# Nanobody replacements against a bacterial plasmid stabilization protein

A proline, its side chain closed into a ring with the backbone, stands out on a helical surface of the target, a bacterial plasmid stabilization protein. The binder is a nanobody (VHH). Each candidate makes one replacement in the baseline, the best design so far. All structures and binding effects here are computed, and however reasonable they look, none has been measured.

Target sequence: MRRRIVFSPEAQADLLSLYDYIADQSGEARAIAYVEQIEAYCRGFVTFPKRGTRRDDIRDGLRTVGFKRRLTIAFHVEPDRVVFDRILYGGRDVERAFH

Starting nanobody: EVQLVESGGGLVQAGGSLRLFCAASGFTSSFLSEAWLRQAPGKRREWVALINDDGIILYADSVKDRFTISRDNAKNTVSLQMNSLKPEDTAIYFCARQLSALKFLWGQGTQVTVSS

Backbone model:
């Protein structure tokens, strides 16, 4: 079954902040490459969305997955889409992000 | 080509108000979000307000309840109303438009200075 992917408003803000942080630290070329890797990884969810760790203890239906050791991607799966709820960099606490 | 141009910056006393505008020149078919960011002297640029294509609005905690983002689709503009301004709000303010997960457009920035 194929689903579309959607980024929540919070995840959109997370991506903007991450892009700007990496561009400031390492230049725009590296920021673009890093965000491209995130996007490519997220596109794989259209085919195989039920990945990572279930975190129903935080929010019913929530899942998390690690990406490149520095990102935690929080998402949930709906019948017709995968919703990326947060893109958390640098060991940010998932539990706090959903309070 | 689409260009973003900020306006409305200036000098204002603490406690005052200012309204920034971001106008897009040229045609844009669609976008995911519009945002305001700011960069204080010697600091990293930080996101302060975002409005997505569904009209859902987010604010950074530092400006919540003081700043209001608005979109005028007929004029292809987004604005930022800034009330109860503090000296720490002094920064260059940039608008940004997210065209896709990978592509952002940036304005050139407008200076806001809040005197104590």
């Amino acid at each position: 079954m194929r689903r579309r992917i959607v980024f929540s408003p919070e995840a959109q803000a997370d991506l903007l902040s991450l892009y700007d942080y990496i561009a400031d630290q390492s230049g725009e070329a590296r920021a673009i490459a890093y965000v491209e890797q995130i996007e490519a990884y997220c596109r794989g969810f259209v085919t195989f969305p039920k990945r990572g760790t279930r975190r129903d203890d935080i929010r019913d239906g929530l899942r998390t997955v690690g990406f490149k050791r520095r990102l935690t991607i929080a998402f949930h799966v709906e019948p017709d889409r995968v919703v990326f709820d947060r893109i958390l960099y640098g060991g940010r606490d998932v539990e706090r992000a959903f309070h | 080509e689409v260009q973003l141009v900020e306006s409305g910056g200036g000098l204002v006393q603490a406690g005052g108000s200012l309204r920034l505008f971001c106008a897009a020149s040229g045609f844009t078919s669609s976008f995911l979000s519009e945002a305001w960011l700011r960069q204080a002297p010697g600091k990293r640029r930080e996101w302060v307000a975002l409005i997505n294509d569904d009209g859902i609005i987010l604010y950074a905690d530092s400006v919540k309840d003081r700043f209001t983002i608005s979109r005028d689709n007929a004029k292809n503009t987004v604005s930022l109303q800034m009330n109860s301004l503090k000296p720490e709000d002094t920064a260059i303010y940039f608008c940004a438009r997210q065209l896709s997960a990978l592509k952002f457009l940036w304005g050139q920035g407008t200076q806001v200075t809040v005197s104590s």

Numbering is sequential along each chain and follows no antibody scheme. The starting nanobody has no reliably predicted position on the target.

## I56F

Once I56F is made in the binder's CDR2, the predicted interaction with the target stays about the same. An aromatic ring replaces a branched hydrophobic side chain, and neither version settles into a clear binding position. The baseline keeps I56.

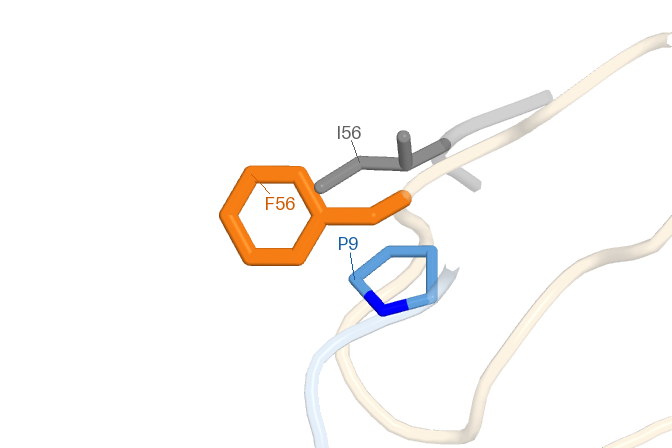
Binder replacement I56F with target P9, showing the old side chain in gray, the new one in orange and the target residue in blue. Dashes in these pictures mark polar contacts in a single prediction; a bond that most other predictions lack is treated as absent in the text.

## A101E

Swapping in A101E is expected to leave the nanobody about as good a binder as before. CDR3 gains a longer, negatively charged side chain, but placement remains uncertain and no partner can be assigned to the charge. The replacement is dropped.

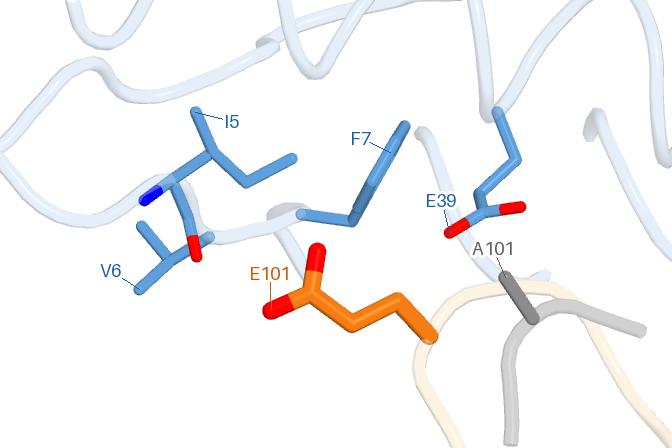
Binder replacement A101E with target I5, V6, F7 and E39.

## L50W

Consider L50W in CDR2, which worsens predicted binding. Tryptophan may be too bulky for the space leucine occupies, although neither complex is defined well enough to show this. The binder keeps L50.

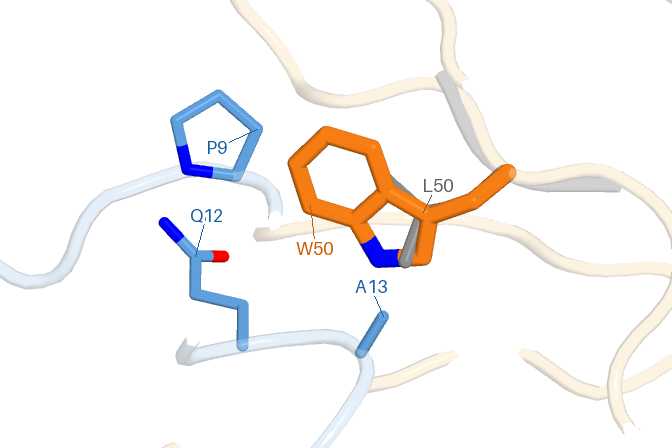
Binder replacement L50W with target P9, Q12 and A13.

## L58Y

With L58Y made in CDR2, the modelled interaction is undermined. A broad ring with a hydroxyl replaces a compact aliphatic side chain. There are no dependable contacts on either side of the change to explain the loss, and L58 stays.

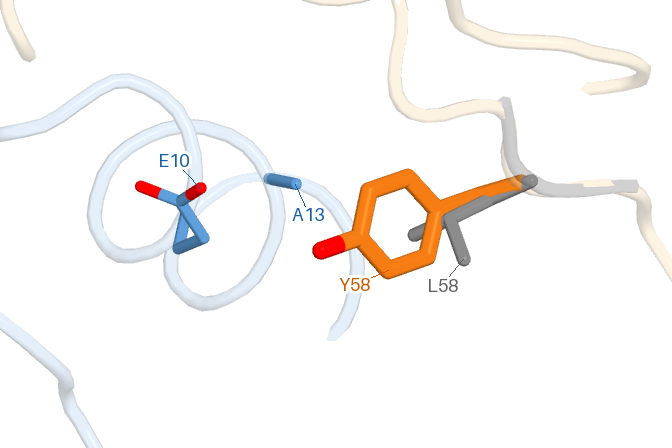
Binder replacement L58Y with target E10 and A13, the old binder overlaid on the new pose.

## F104I

Swapping in F104I in CDR3 leaves a roughly equal binder in the prediction. Unlike the baseline, this candidate does take up a defined position, with binder I104 against target L16 and Y19. These are natural partners for a hydrophobic side chain, but the clearer placement brings no overall advantage, so F104 remains.

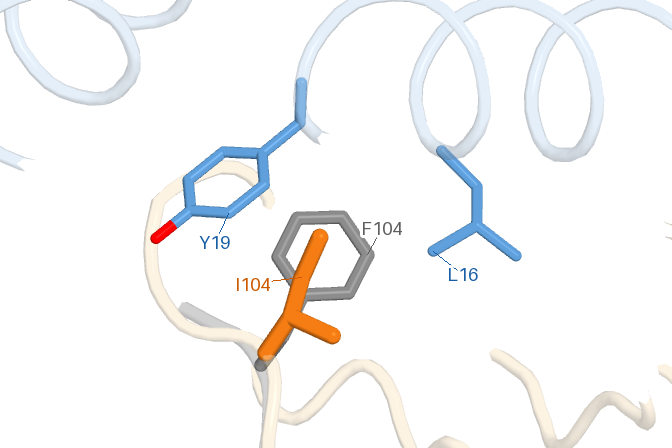
Binder replacement F104I with target L16 and Y19.

## L58Q

Consider L58Q, which is predicted to weaken binding. The complex is unresolved with either residue at this CDR2 position. Since glutamine and tyrosine both fall short, leucine's shape or wholly nonpolar character may matter. The baseline is unchanged.

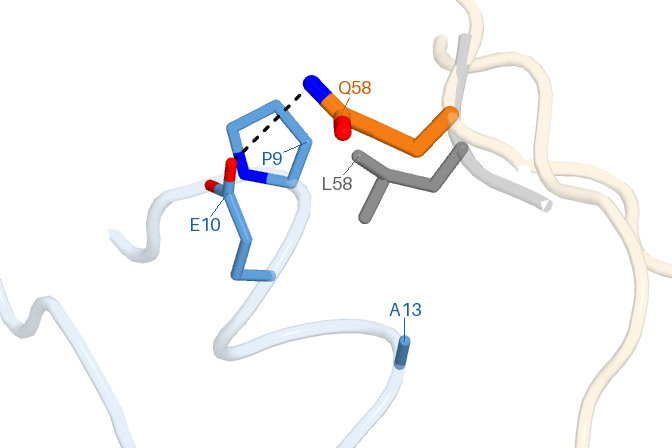
Binder replacement L58Q with target P9, E10 and A13.

## L32N

Once L32N is made in CDR1, the computed interaction stays near that of the baseline. Trading a hydrophobic side chain for a small amide leaves the nanobody's position as uncertain as before. The binder retains L32.

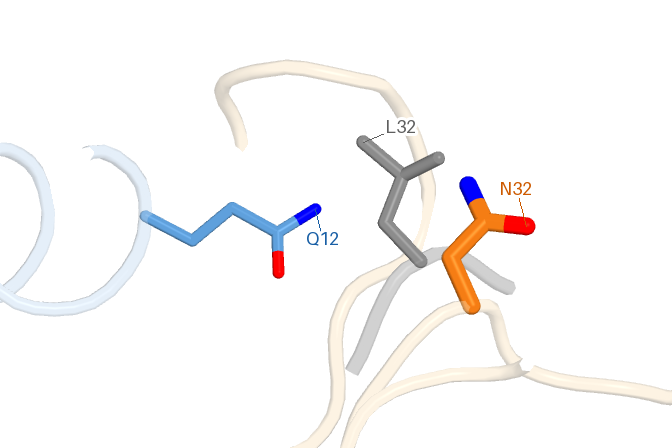
Binder replacement L32N with target Q12.

## I56Q

Swapping in I56Q makes the nanobody a stronger predicted binder. Where the isoleucine version has no settled placement, this one docks with Q56 of CDR2 resting against target P9.

Glutamine can lay its methylene groups against a proline ring while leaving its amide in water. That might suit a partly exposed position better than isoleucine or phenylalanine does. I56Q is carried forward into the baseline.

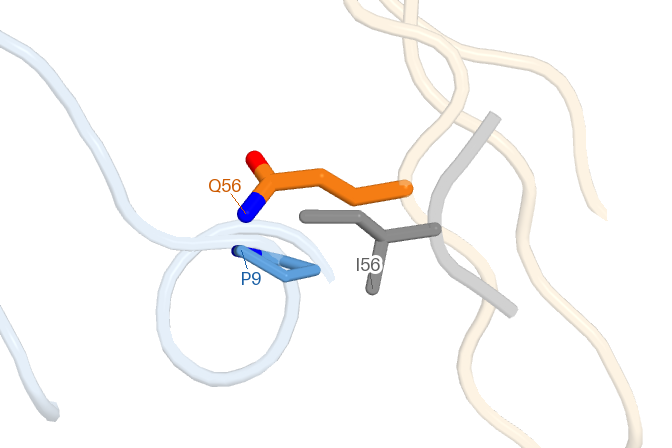
Binder replacement I56Q with target P9.

## L32V

Consider L32V, which leaves modelled binding about where the new baseline has it. Binder L32 only grazes target Q12, and the shorter valine does the same. So marginal a contact probably offers little to lose, and the replacement is not kept.

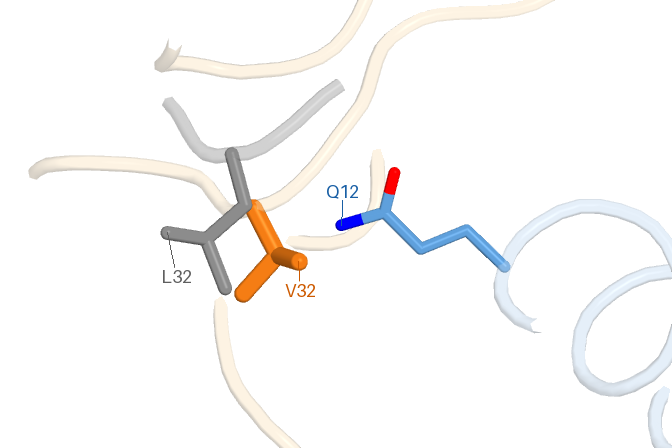
Binder replacement L32V with target Q12.

## N52Y

Once N52Y is made in CDR2, the predicted interaction is severely undermined. Binder N52 forms a hydrogen bond with target Q12, whereas the tyrosine candidate cannot be placed reliably. The large ring probably cannot reproduce the short amide's bonding geometry and may crowd the helix. N52 stays.

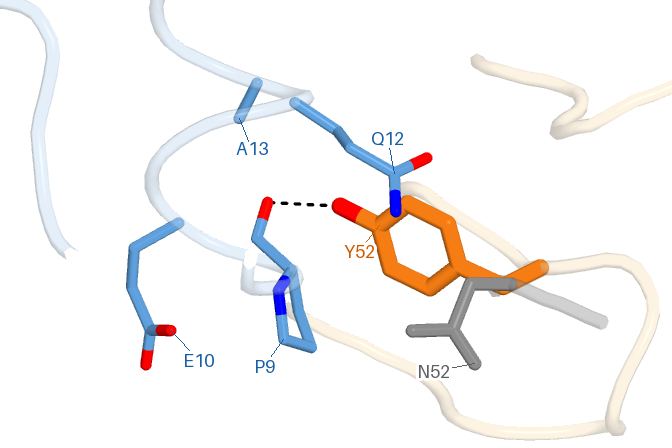
Binder replacement N52Y with target P9, E10, Q12 and A13.

## N52D

Swapping in N52D is expected to give a weaker binder. The baseline's defined placement, with its hydrogen bond to target Q12, is again lost. Aspartate is close to asparagine in size but carries a negative charge and lacks the amide's hydrogen bond donor. This suggests that the neutral amide matters as well as the size, and the binder keeps N52.

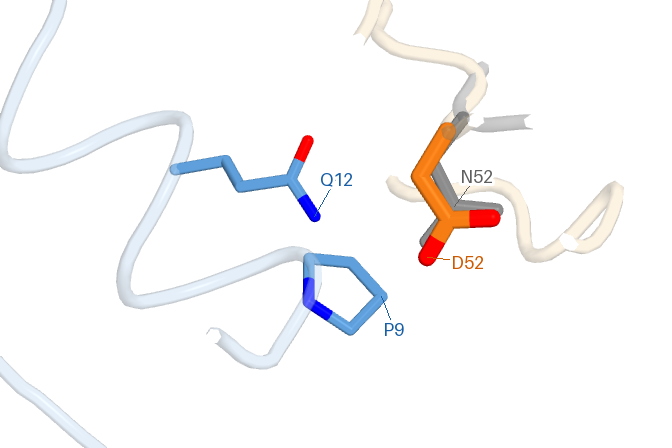
Binder replacement N52D with target P9 and Q12.

## A35L

Consider A35L in CDR1, which worsens computed binding. Binder A35 makes only glancing contact with target L16. A longer hydrophobic side chain might seem able to extend that contact, yet with leucine the docking becomes uncertain. The space may be too tight for it, and A35 is retained.

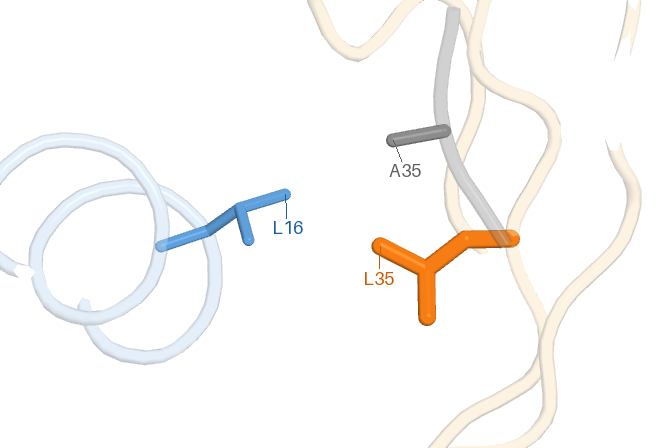
Binder replacement A35L with target L16.

## Q56L

With Q56L in place, the modelled interaction weakens. Binder Q56 lies against target P9, while the leucine candidate has no dependable position. Isoleucine, phenylalanine and leucine now share that uncertainty, which supports the inference that a polar tip helps here. Q56 remains in the baseline.

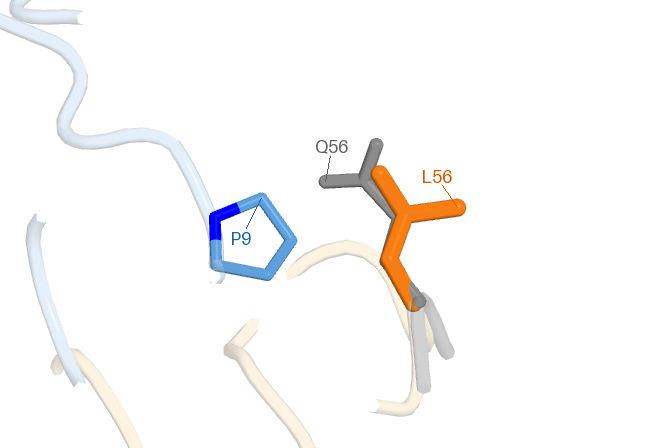
Binder replacement Q56L with target P9.

## L32Q

Swapping in L32Q leaves predicted binding about as good as the baseline's. Glutamine, like leucine, merely brushes target Q12. With asparagine and valine also making little difference, this CDR1 position looks peripheral. L32 stays.

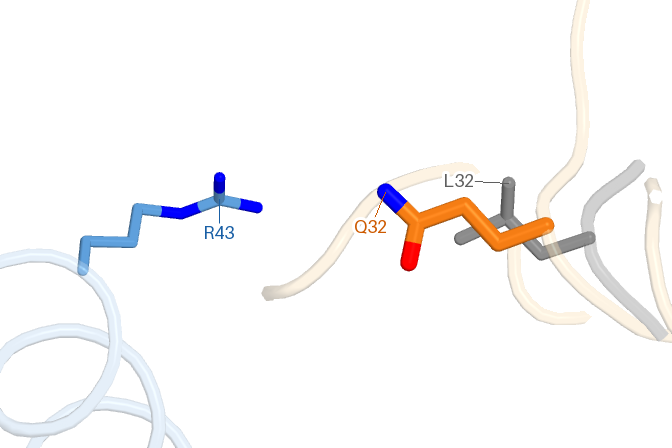
Binder replacement L32Q with target R43.

## S33Y

Consider S33Y in CDR1, which greatly improves predicted binding. The small serine scarcely reaches target Q12, whereas tyrosine lies against both Q12 and L16 of the target.

The ring plausibly fills space that serine leaves empty, offering a broad face to the glutamine and nonpolar surface to the leucine. S33Y joins I56Q in the baseline.

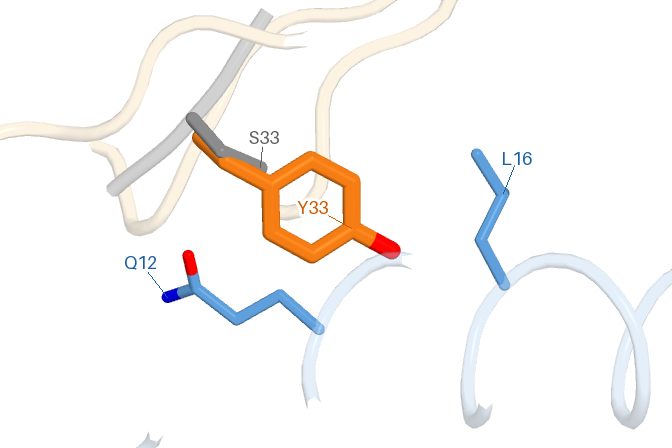
Binder replacement S33Y with target Q12 and L16.

## Q98R

Once Q98R is made in CDR3, the computed interaction is strengthened. Binder Q98 is only just in contact with target E39, while the longer, positively charged arginine forms a salt bridge with it.

Other contacts shift too. Binder F104 gains contact with target I32 as binder L102 loses it, and binder Y33 no longer rests on target L16. The charge pair is the likeliest source of the gain, though the rearrangement may contribute. Q98R is carried forward.

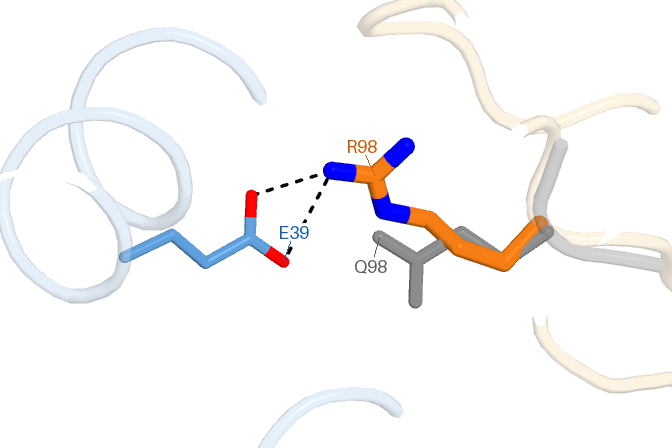
Binder replacement Q98R with target E39.

## Y33F

Swapping in Y33F is predicted to leave an about equally good binder. Phenylalanine keeps tyrosine's contact with target Q12 and recovers the one with target L16, without a clear net benefit. The hydroxyl appears dispensable, which points to the ring as the reason for the gain over serine. The baseline keeps Y33.

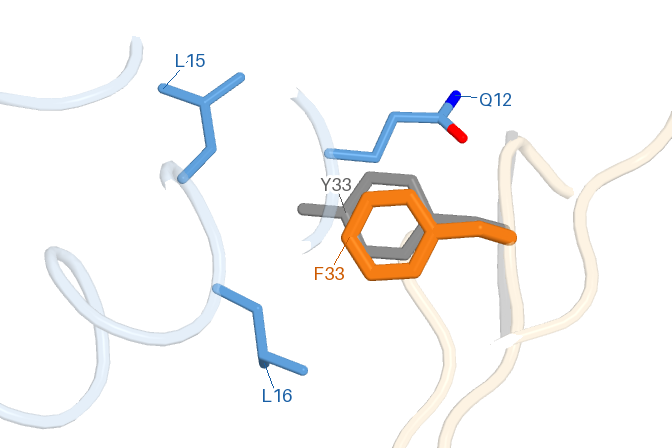
Binder replacement Y33F with target Q12, L15 and L16.

## L58P

Consider L58P, which sharply worsens modelled binding. Proline meets target P9 and E10 just as leucine does. Elsewhere, binder L50 loses contact with target P9, and binder Y33 regains target L16.

These small shifts do not readily explain so large a loss. Proline restricts the backbone and removes a backbone hydrogen bond donor, so it may strain this part of CDR2. L58 is retained.

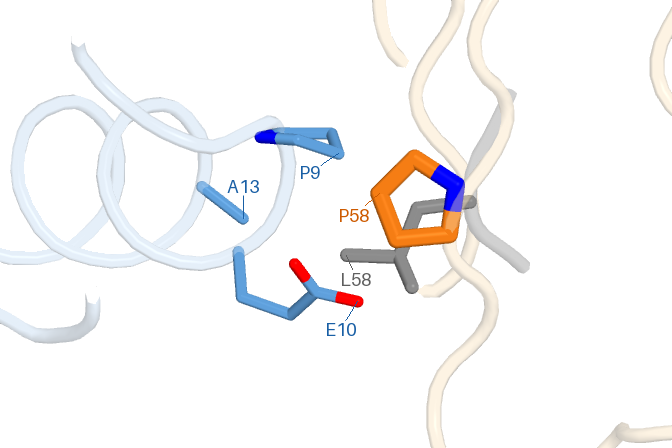
Binder replacement L58P with target P9, E10 and A13.

## The design with S33Y, I56Q and Q98R

The best design overall carries S33Y, I56Q and Q98R. It is predicted to bind far better than the starting nanobody, and its interface is modelled with confidence.

Final nanobody: EVQLVESGGGLVQAGGSLRLFCAASGFTSSFLYEAWLRQAPGKRREWVALINDDGQILYADSVKDRFTISRDNAKNTVSLQMNSLKPEDTAIYFCARRLSALKFLWGQGTQVTVSS

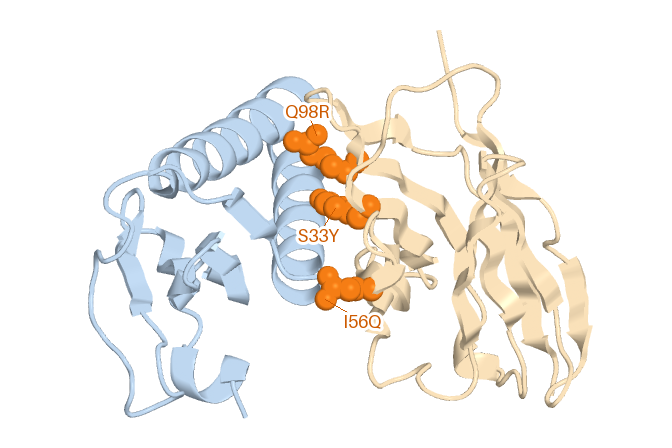
The whole final complex, with the target in pale blue, the binder in pale orange and the side chains that differ from the start as orange spheres.

## What this target wants from a binder

Around target P9, E10, Q12 and A13, the predictions favor a CDR2 that combines leucines with neutral amides. Binder L50 covers target P9, Q12 and A13, and binder L58 meets target P9 and E10. Binder N52 supplies the hydrogen bond to target Q12, while glutamine at binder position 56, beside target P9, does better than the hydrophobic alternatives tried.

In the other loops, the predictions favor an aromatic ring at binder position 33, either tyrosine or phenylalanine, against target Q12. They also favor a long, positive side chain at binder position 98, where arginine pairs with target E39. Binder F104 provides hydrophobic cover for target L16, Y19 and I32, and binder L102 lies against target E36.

The framework also takes part in the modelled interface, although no candidate tests these positions. Binder L37 contacts target L16, binder W47 contacts target A13, and binder W106 spans target L16, Y19 and D20. Binder R44 rests against target Y21, and binder R45 forms a salt bridge with target D20.

The predictions argue against added bulk at binder positions 35 and 50, a ring or a negative charge at 52, and a purely hydrophobic side chain at 56. At binder position 58 they disfavor tyrosine, glutamine and especially proline. The results for L50W, L58Y and L58Q come from a baseline with no settled position, so their structural causes are less clear. Binder position 32 tolerates every replacement tried, but none of them improves predicted binding.